# Designing a minibinder against SUKH-1

The target was SUKH-1, an SMI1/KNR4 family protein from Sphingomonadales; the sequence used may represent one domain of it. Its binding site comprised strands flanked by helices and loops, and mixed hydrophobic side chains with histidines and charged groups, mostly acidic.

Target sequence: MSGFEDCRRADFRWRSLHIGRSSAMLSRMNNWTSGFTQSELDRAQERYDIRFPPDLAALLLDRSPVGGYNWNADDHRIQEMLAWPTELLLFDVDENGLWWPGWGERPAEKGARQEVVRDAVRQVRKLIPLLGHRFIPQTPEIAGNPVFSMHGFDTIYYGANLIEYFENEFGGTHLIGETRYVPFWSDIVDW

The starting binder had 91 residues: MKFEEVAKKRGLTEEQLLKRIEHLLEFGFSLQEVFAIYFRPKAEEAKTLEDMEEALEDFAEFMKEVGYPNLKIEVEEGEYPNKFAFKIEEE

Computed backbone of the complex, before any changes:
């Protein structure tokens, strides 16, 4: 029963120790493991109905971040995280009473509220999970999409692009630069 | 910013804000991410190292309400395009 509450502080304390001195040092730190083959990434894209942006695809062919997803093996975890952005918006709508003004009047009926949220999210391509609660949009299909740290209506940018994201994630000290607009999700972040 | 003020801006009670922050931390959000969520405008307005130090000190006071009374904060000027680099950790 009590295991739910105990892990929080231990996990939190260990994240601050590993600040590298340079990009070259970050590359040589044990933050990375083997990348995937093209065949492995092709299968993942078919299985999950996603397309890795070109910069993410190039990265994953070369290396995978420690703590990231094994796109060949972590099916349950990947399915869960693909649903995560929608589920947290629904939680905020239903349990915290939040409603984005861009949707117009908040429906009184729960099913109607849920349908508005699901329809809005369905208008854009799924976000691809990178590591934990960090996600990158699939579109546009060019390099330089921002990375989001996802939590319902408190979703923020955590990197203006993939390179900045990993500098923040593994180096831990930077503010976010100017970001590319991403339909819907940038509207949520900027609300 | 004061804890009550942040809750009000988010349309939450103080109890709801506390539970939300506890959930974020339990889920694995860093202290830097929590700062970015709630103190983004103040951080973006910072022009000097002193401005950023003030924002981070306000955050440290804010986090006492969450049960983090002893945060260690380091900040320095960063390299373009990021004006500041900072670390927040529990002592």
């Amino acid at each position: 029963m009590s295991g739910f509450e105990d892990c929080r502080r231990a996990d939190f304390r260990w994240r601050s120790l590993h600040i590298g001195r340079s990009s070259a040092m970050l590359s040589r730190m044990n933050n990375w493991t083997s990348g995937f083959t093209q065949s492995e990434l092709d299968r993942a894209q078919e299985r999950y109905d996603i397309r890795f942006p070109p910069d993410l695809a190039a990265l994953l062919l070369d290396r995978s971040p420690v703590g990231g997803y094994n796109w060949n093996a972590d099916d349950h975890r990947i399915q869960e995280m693909l649903a995560w952005p929608t589920e947290l918006l629904l939680f905020d709508v239903d349990e915290n009473g939040l409603w984005w003004p861009g949707w117009g009047e908040r429906p009184a009926e729960k099913g109607a509220r849920q349908e508005v949220v699901r329809d809005a999210v369905r208008q854009v391509r799924k976000l691809i999970p990178l590591l934990g609660h960090r996600f990158i949009p699939q579109t546009p299909e060019i390099a330089g999409n921002p990375v989001f740290s996802m939590h319902g209506f408190d979703t923020i940018y955590y990197g203006a692009n993939l390179i900045e994201y990993f500098e923040n994630e593994f180096g831990g000290t930077h503010l976010i630069g100017e970001t590319r607009y991403v339909p819907f999700w940038s509207d949520i972040v900027d609300w | 910013m004061k804890f009550e003020e942040v809750a009000k801006k988010r349309g939450l009670t103080e109890e709801q804000l506390l539970k939300r922050i506890e959930h974020l931390l339990e889920f694995g959000f860093s202290l830097q991410e929590v700062f970015a969520i709630y103190f983004r405008p103040k951080a973006e307005e910072a022009k000097t190292l002193e401005d950023m130090e003030e924002a981070l000190e306000d955050f440290a006071e804010f986090m006492k309400e969450v049960g983090y009374p002893n945060l260690k904060i380091e900040v320095e000027e960063g390299e373009y395009p990021n004006k500041f680099a900072f670390k927040i950790e529990e002592e």

All structures and binding effects were computed, and none was measured. Each step changed the parent sequence, meaning the best design up to that point, and substitutions were carried forward only when the variant was predicted to be better.

## Step 1: E33→L

Binder E33, in helix 3, formed a salt bridge with target R134, hydrogen-bonded to H133 and S149, and lay against Y158. Computed against the parent sequence, E33→L was strongly negative for binding. Leucine touched target I156 and Y158 in a shifted pose, but hydrophobic contact apparently could not replace the carboxylate's polar network.

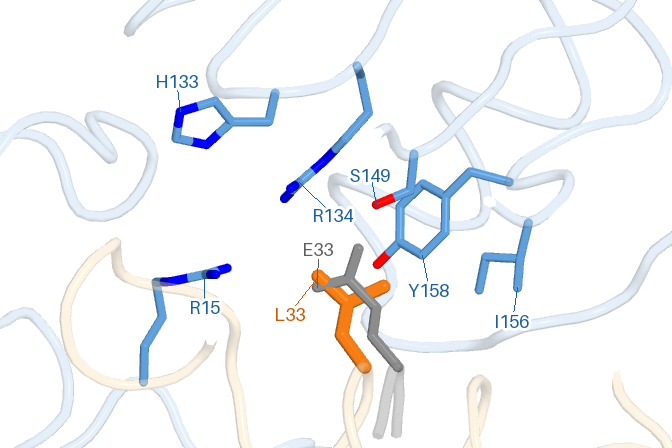
E33→L, with the old side chain in gray, the new one in orange, and target residues including H133, R134, S149 and Y158 in blue. In every panel, a dashed line is a polar contact in that particular model; only those that persist from model to model count as bonds in the text.

## Step 2: L24→A and S30→L

Binder L24, in helix 2, rested on target H151, while the binder's loop residue S30 grazed target Y158. The double mutant looked like a step backward in the prediction. A24 still reached target H151, and L30 only brushed target R134 and E169. The binder shifted, and its E33 lost the hydrogen bond to target H133. Either substitution could have been responsible.

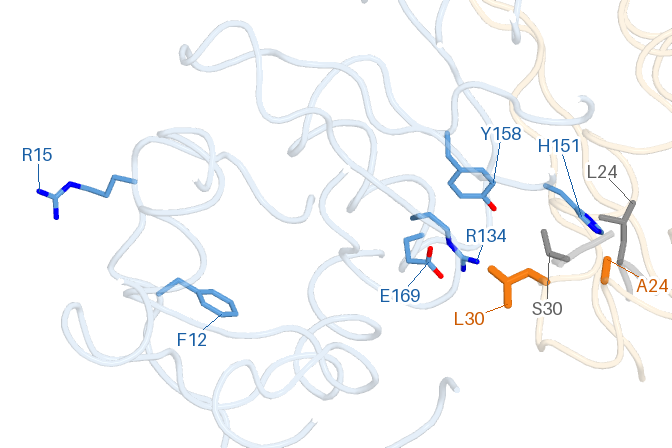
L24→A and S30→L, with target R134, H151, Y158 and E169.

## Step 3: I37→V

Binder I37, in helix 3, sat against target D154 and I156. What I37→V did was boost predicted binding, and it entered the parent sequence. Valine kept both contacts, while binder L24 gained contact with target D154, and binder A36 with target I156. Removing one carbon probably let the neighboring side chains settle closer.

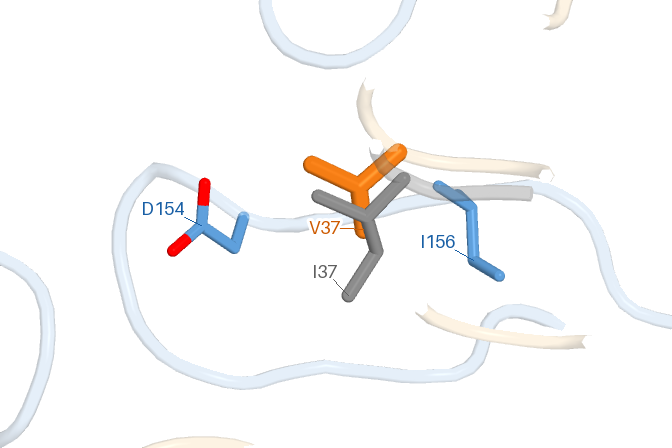
I37→V beside target D154 and I156.

## Step 4: Q32→L and E33→W

In helix 3, binder Q32 had no steady partner, whereas E33 made polar contacts with target H133, R134 and S149 and touched I156 and Y158. With Q32→L and E33→W, the binder was expected to bind far worse. It could not be placed reliably, so no new contacts could be read. Loss of the carboxylate, as in step 1, was a plausible cause, although neither substitution was tested alone.

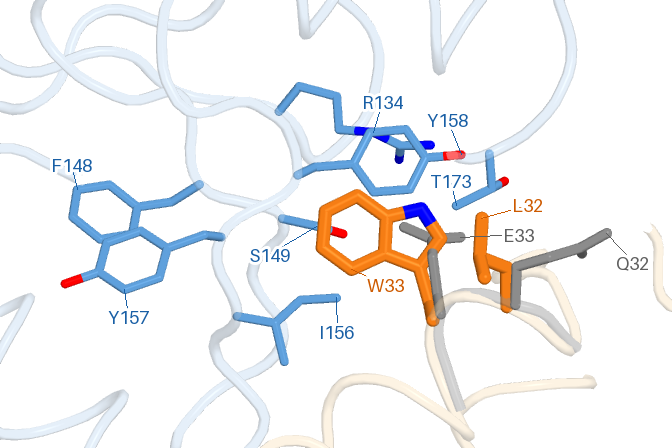
Q32→L and E33→W laid onto the earlier design's pose, with target R134, S149, I156 and Y158.

## Step 5: F29→Q

Binder F29, in the loop between helices 2 and 3, nestled against target H133, M150 and H151. Relative to the parent sequence, F29→Q was computed to be strongly unfavorable. Glutamine hydrogen-bonded to target R134 and S149, but the pose moved, and target H133 lost its packing with binder F27 and its hydrogen bond with binder E33. The new bonds seemed a poor exchange for the ring.

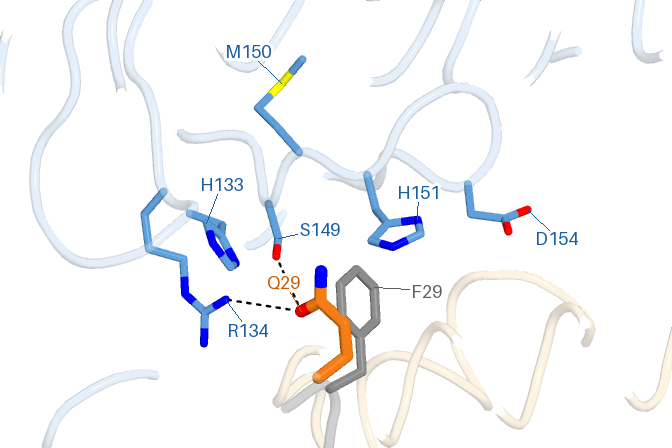
F29→Q among target H133, R134, S149, M150 and H151.

## Step 6: F27→S

Binder F27, in helix 2, contacted the rings of target W84, H133 and H151. In the model, the F27→S mutant looked like a setback. Serine kept only target W84, probably being too small to span the cluster. The shifted binder gained hydrogen bonds from its Q32 to the backbone of target G172, and from its Y38 to target D154, evidently without making up the loss.

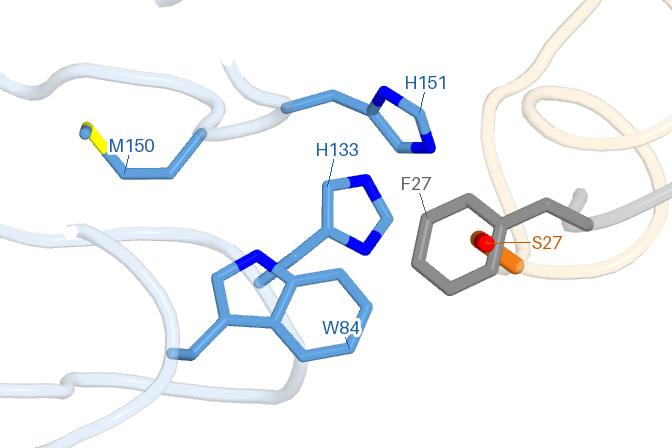
F27→S with target W84, H133, M150 and H151.

## Step 7: F27→K

Binder F27, with the same aromatic partners, was next replaced by lysine. What F27→K did was sharply reduce predicted binding. The binder adopted a different pose, in which K27 touched target W84 and hydrogen-bonded through its backbone to target H133. A long, flexible, charged chain was apparently no substitute for a flat ring.

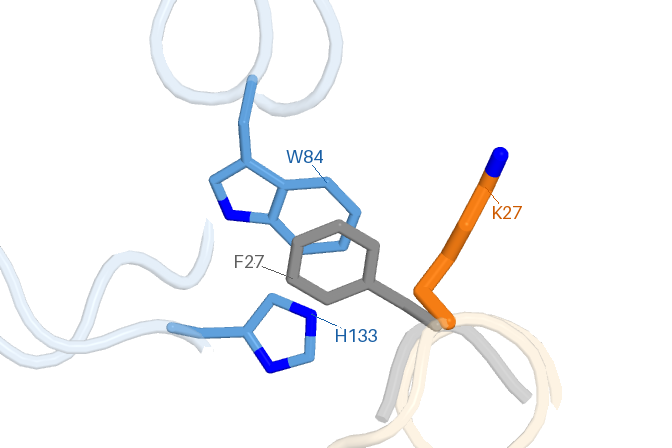
F27→K near target W84 and H133, with the old binder laid onto the new pose.

## Step 8: P41→K

Binder P41, in helix 3, had no lasting contact with the target. With P41→K made, the binder was predicted to bind better, and the substitution was kept. Lysine formed a salt bridge with target D190 and a hydrogen bond to its backbone. A positive charge likely suited this acidic spot, and removing proline may also have favored the helix.

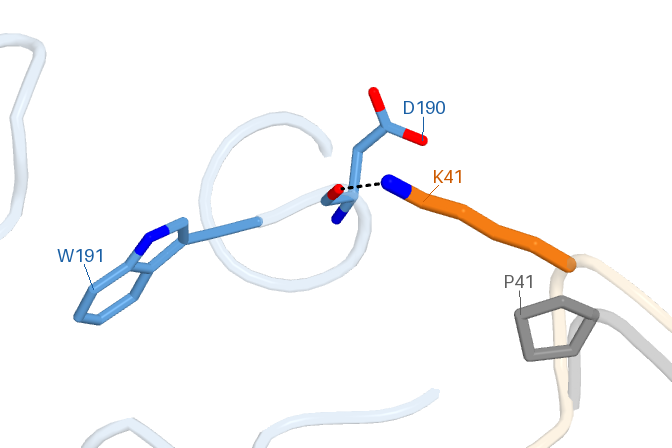
P41→K beside target D190 and W191.

## Step 9: F27→Y and N82→G

Binder F27 lay against target W84, H133 and H151, while the binder's loop residue N82 hydrogen-bonded to target E164 and touched L175 and I176. Computed against the parent sequence, the pair was negative for binding. Y27 packed only against target W84, with a backbone hydrogen bond to H133. G82 had no steady partner, and binder M52, K83 and F84 let go of target I176. Poorer ring packing or a looser loop could have explained the loss.

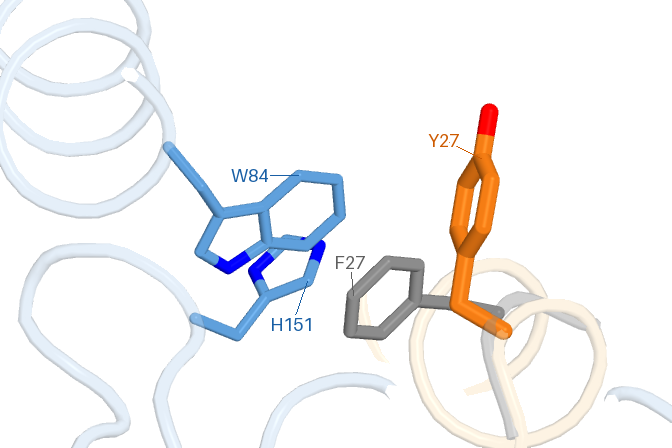
F27→Y near target W84 and H151, with the old binder laid onto the new pose.

## Step 10: K41→L

Binder K41 held target D190 by both side chain and backbone. The modelled K41→L mutant looked like a step backward. Leucine found no stable contact, and binder N82 lost touch with target I176. Since leucine also favors helices, this suggested that the gain in step 8 owed something to lysine's charged tip, beyond the removal of proline.

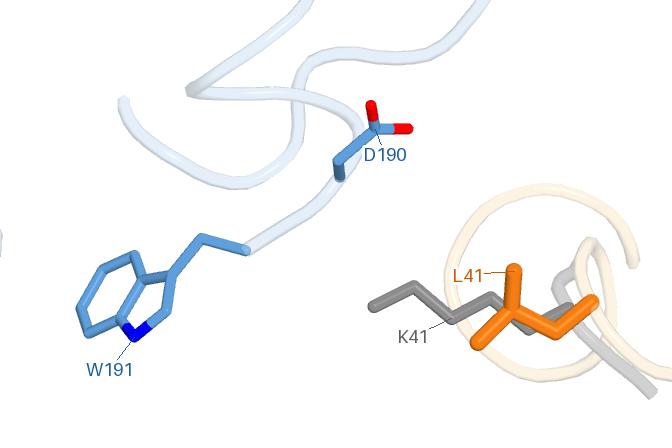
K41→L beside target D190 and W191.

## Step 11: F27→L and N82→K

Binder F27 spanned the target's aromatic cluster, and binder N82 met target E164, L175 and I176. What these substitutions did together was greatly reduce predicted binding. K82 formed salt bridges with target E164 and E167, but L27 reached only target H151. Binder F29 also lost target M150, and binder E33 its bond to target H133. Disruption around the cluster probably outweighed the new charge pairs, though the two effects were not separated.

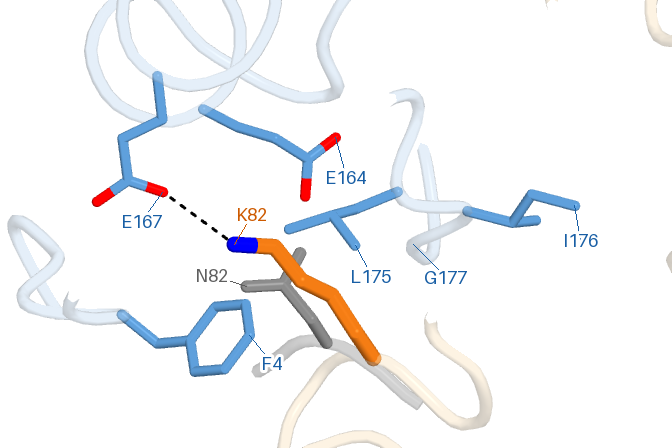
N82→K with target E164, E167, L175 and I176.

## Step 12: F29→K and E33→M

Binder F29 rested on target H133, M150 and H151, and binder E33 bonded to target H133, R134 and S149. With both replaced, the binder was expected to bind much more weakly. No dependable pose emerged, leaving the new contacts unknown. Removing ring and carboxylate together presumably repeated the problems of steps 1 and 5.

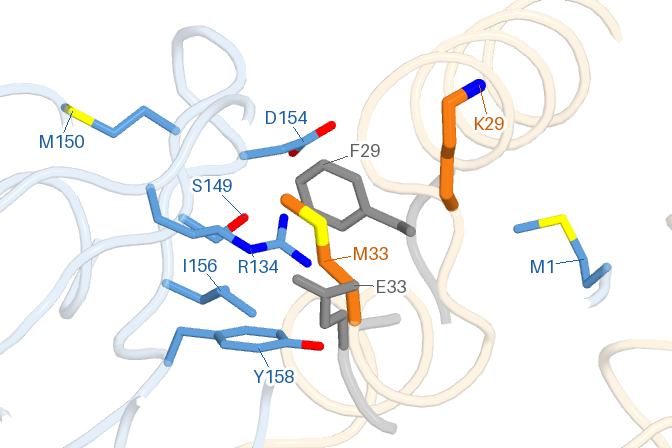
F29→K and E33→M, with target R134, S149, M150 and Y158.

## Step 13: F29→N and K83→L

Binder F29 had the same partners as before, and the binder's loop residue K83 was hydrogen-bonded to target I176, backbone to backbone. The computed effect of the pair was strongly negative for binding. In a shifted pose, N29 bonded to target R134 and L83 touched target L175, while binder E33 again lost its bond to target H133. The resemblance to step 5 pointed to the missing ring, without excluding a cost from K83→L.

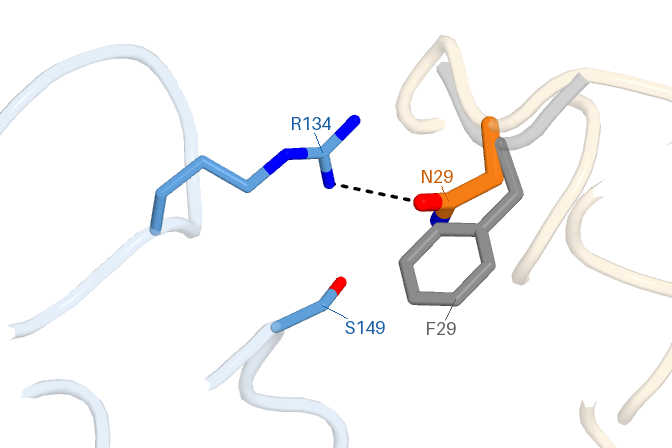
F29→N near target R134 and S149, with the old binder laid onto the new pose.

## Step 14: L18→K and N82→H

Binder L18, in helix 2, had no steady target contact, while binder N82 bonded to target E164 and touched L175 and I176. The double mutant looked like an improvement in the prediction, and both substitutions joined the parent sequence. K18 found no partner, H82 kept target E164 and L175, and binder K9 gained contact with target W191. Binder M52, K83 and F84 lost their contacts with target I176, which thus appeared dispensable. The contacts did not clearly explain the gain, and neither substitution could be credited alone.

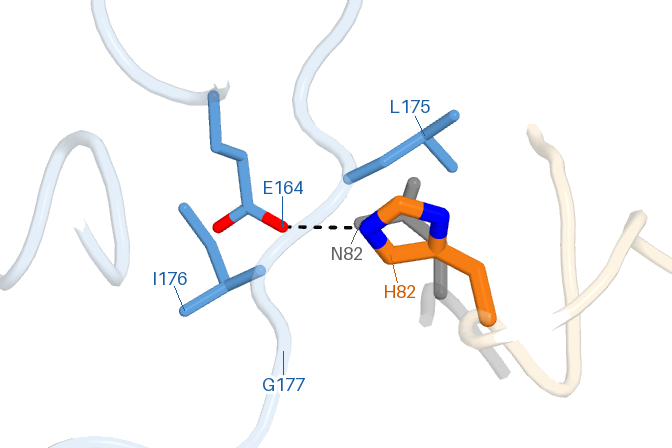
N82→H with target E164, L175, I176 and G177.

## Step 15: H23→E

Binder H23, in helix 2, hydrogen-bonded to target H151. What H23→E did was leave predicted binding about as it was, so histidine stayed. Glutamate made no lasting contact, but binder R20 gained a hydrogen bond to the backbone of target H151, which may have compensated.

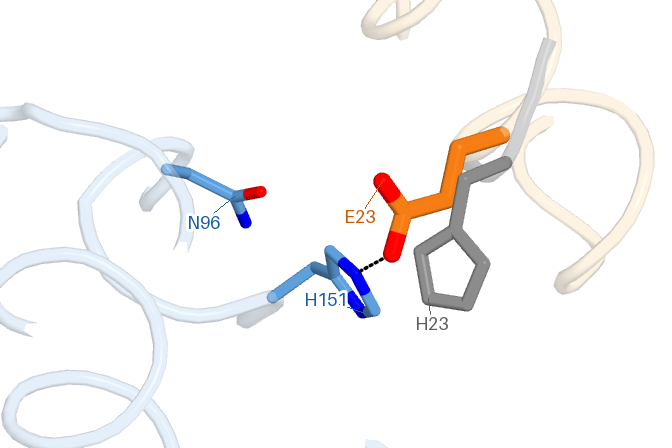
H23→E with target N96 and H151.

## Step 16: F86→L

Binder F86, in strand 2, only skimmed target H174. With F86→L made, the binder was predicted to bind about equally well, and the parent sequence was retained. The pose shifted, with L86 touching target L175 and making a backbone hydrogen bond to target T173. This position did not seem to require a ring.

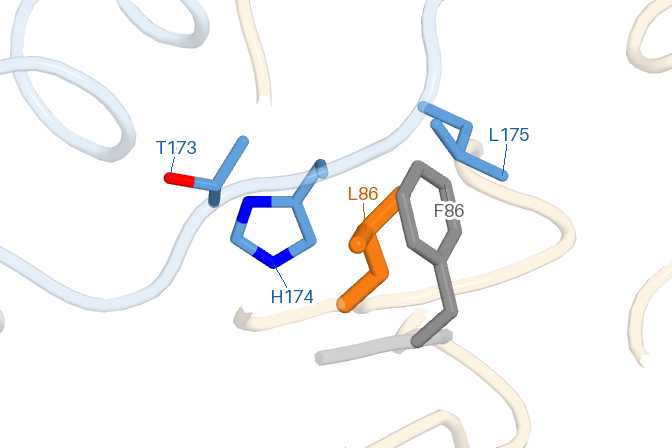
F86→L alongside target T173, H174 and L175.

## Step 17: E77→N

Binder E77, in strand 1, had no steady partner on the target. Computed against the parent sequence, E77→N was essentially flat for binding and was not kept. Asparagine found no partner either, probably because the position lay away from the interface.

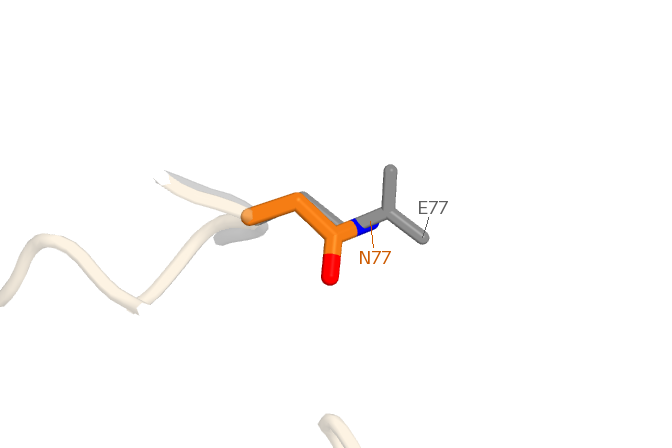
E77→N, with no target residue near enough to be drawn.

## The resulting design and its lessons

The best design came from step 14 and carried L18→K, I37→V, P41→K and N82→H. It was predicted to bind far better than the start, with a confidently modelled interface.

Final sequence: MKFEEVAKKRGLTEEQLKKRIEHLLEFGFSLQEVFAVYFRKKAEEAKTLEDMEEALEDFAEFMKEVGYPNLKIEVEEGEYPHKFAFKIEEE

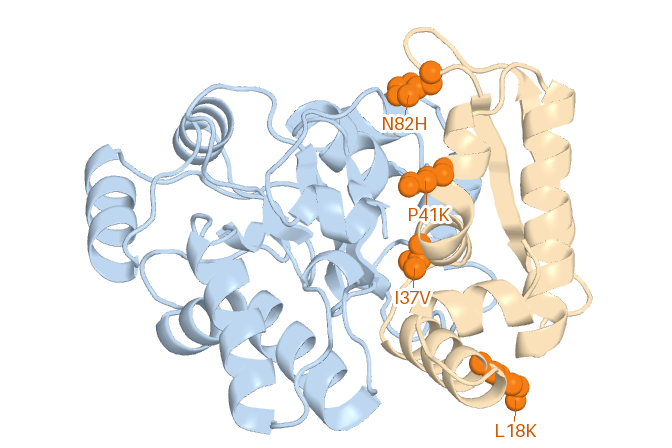
The final complex, with the target in pale blue, the binder in pale orange, and side chains that differ from the start as orange spheres.

The predictions favored a binder built around F27, F29 and E33. The phenylalanines together covered target W84, H133 and H151, while the glutamate paired with target R134 and S149. Along helix 3, valine was preferred to isoleucine at binder position 37, against target D154 and I156, and lysine to proline or leucine at position 41, facing target D190.

Binder R10, R20 and R40 also paired with target aspartates, although they were never varied. Binder H82 bonded to target E164, but was tested only together with K18. Binder positions 23, 77 and 86 each tolerated the one substitution tried.

The changes to avoid were those that gave up either central phenylalanine or the glutamate. Every such variant was predicted to bind worse, even when it gained hydrogen bonds or salt bridges elsewhere.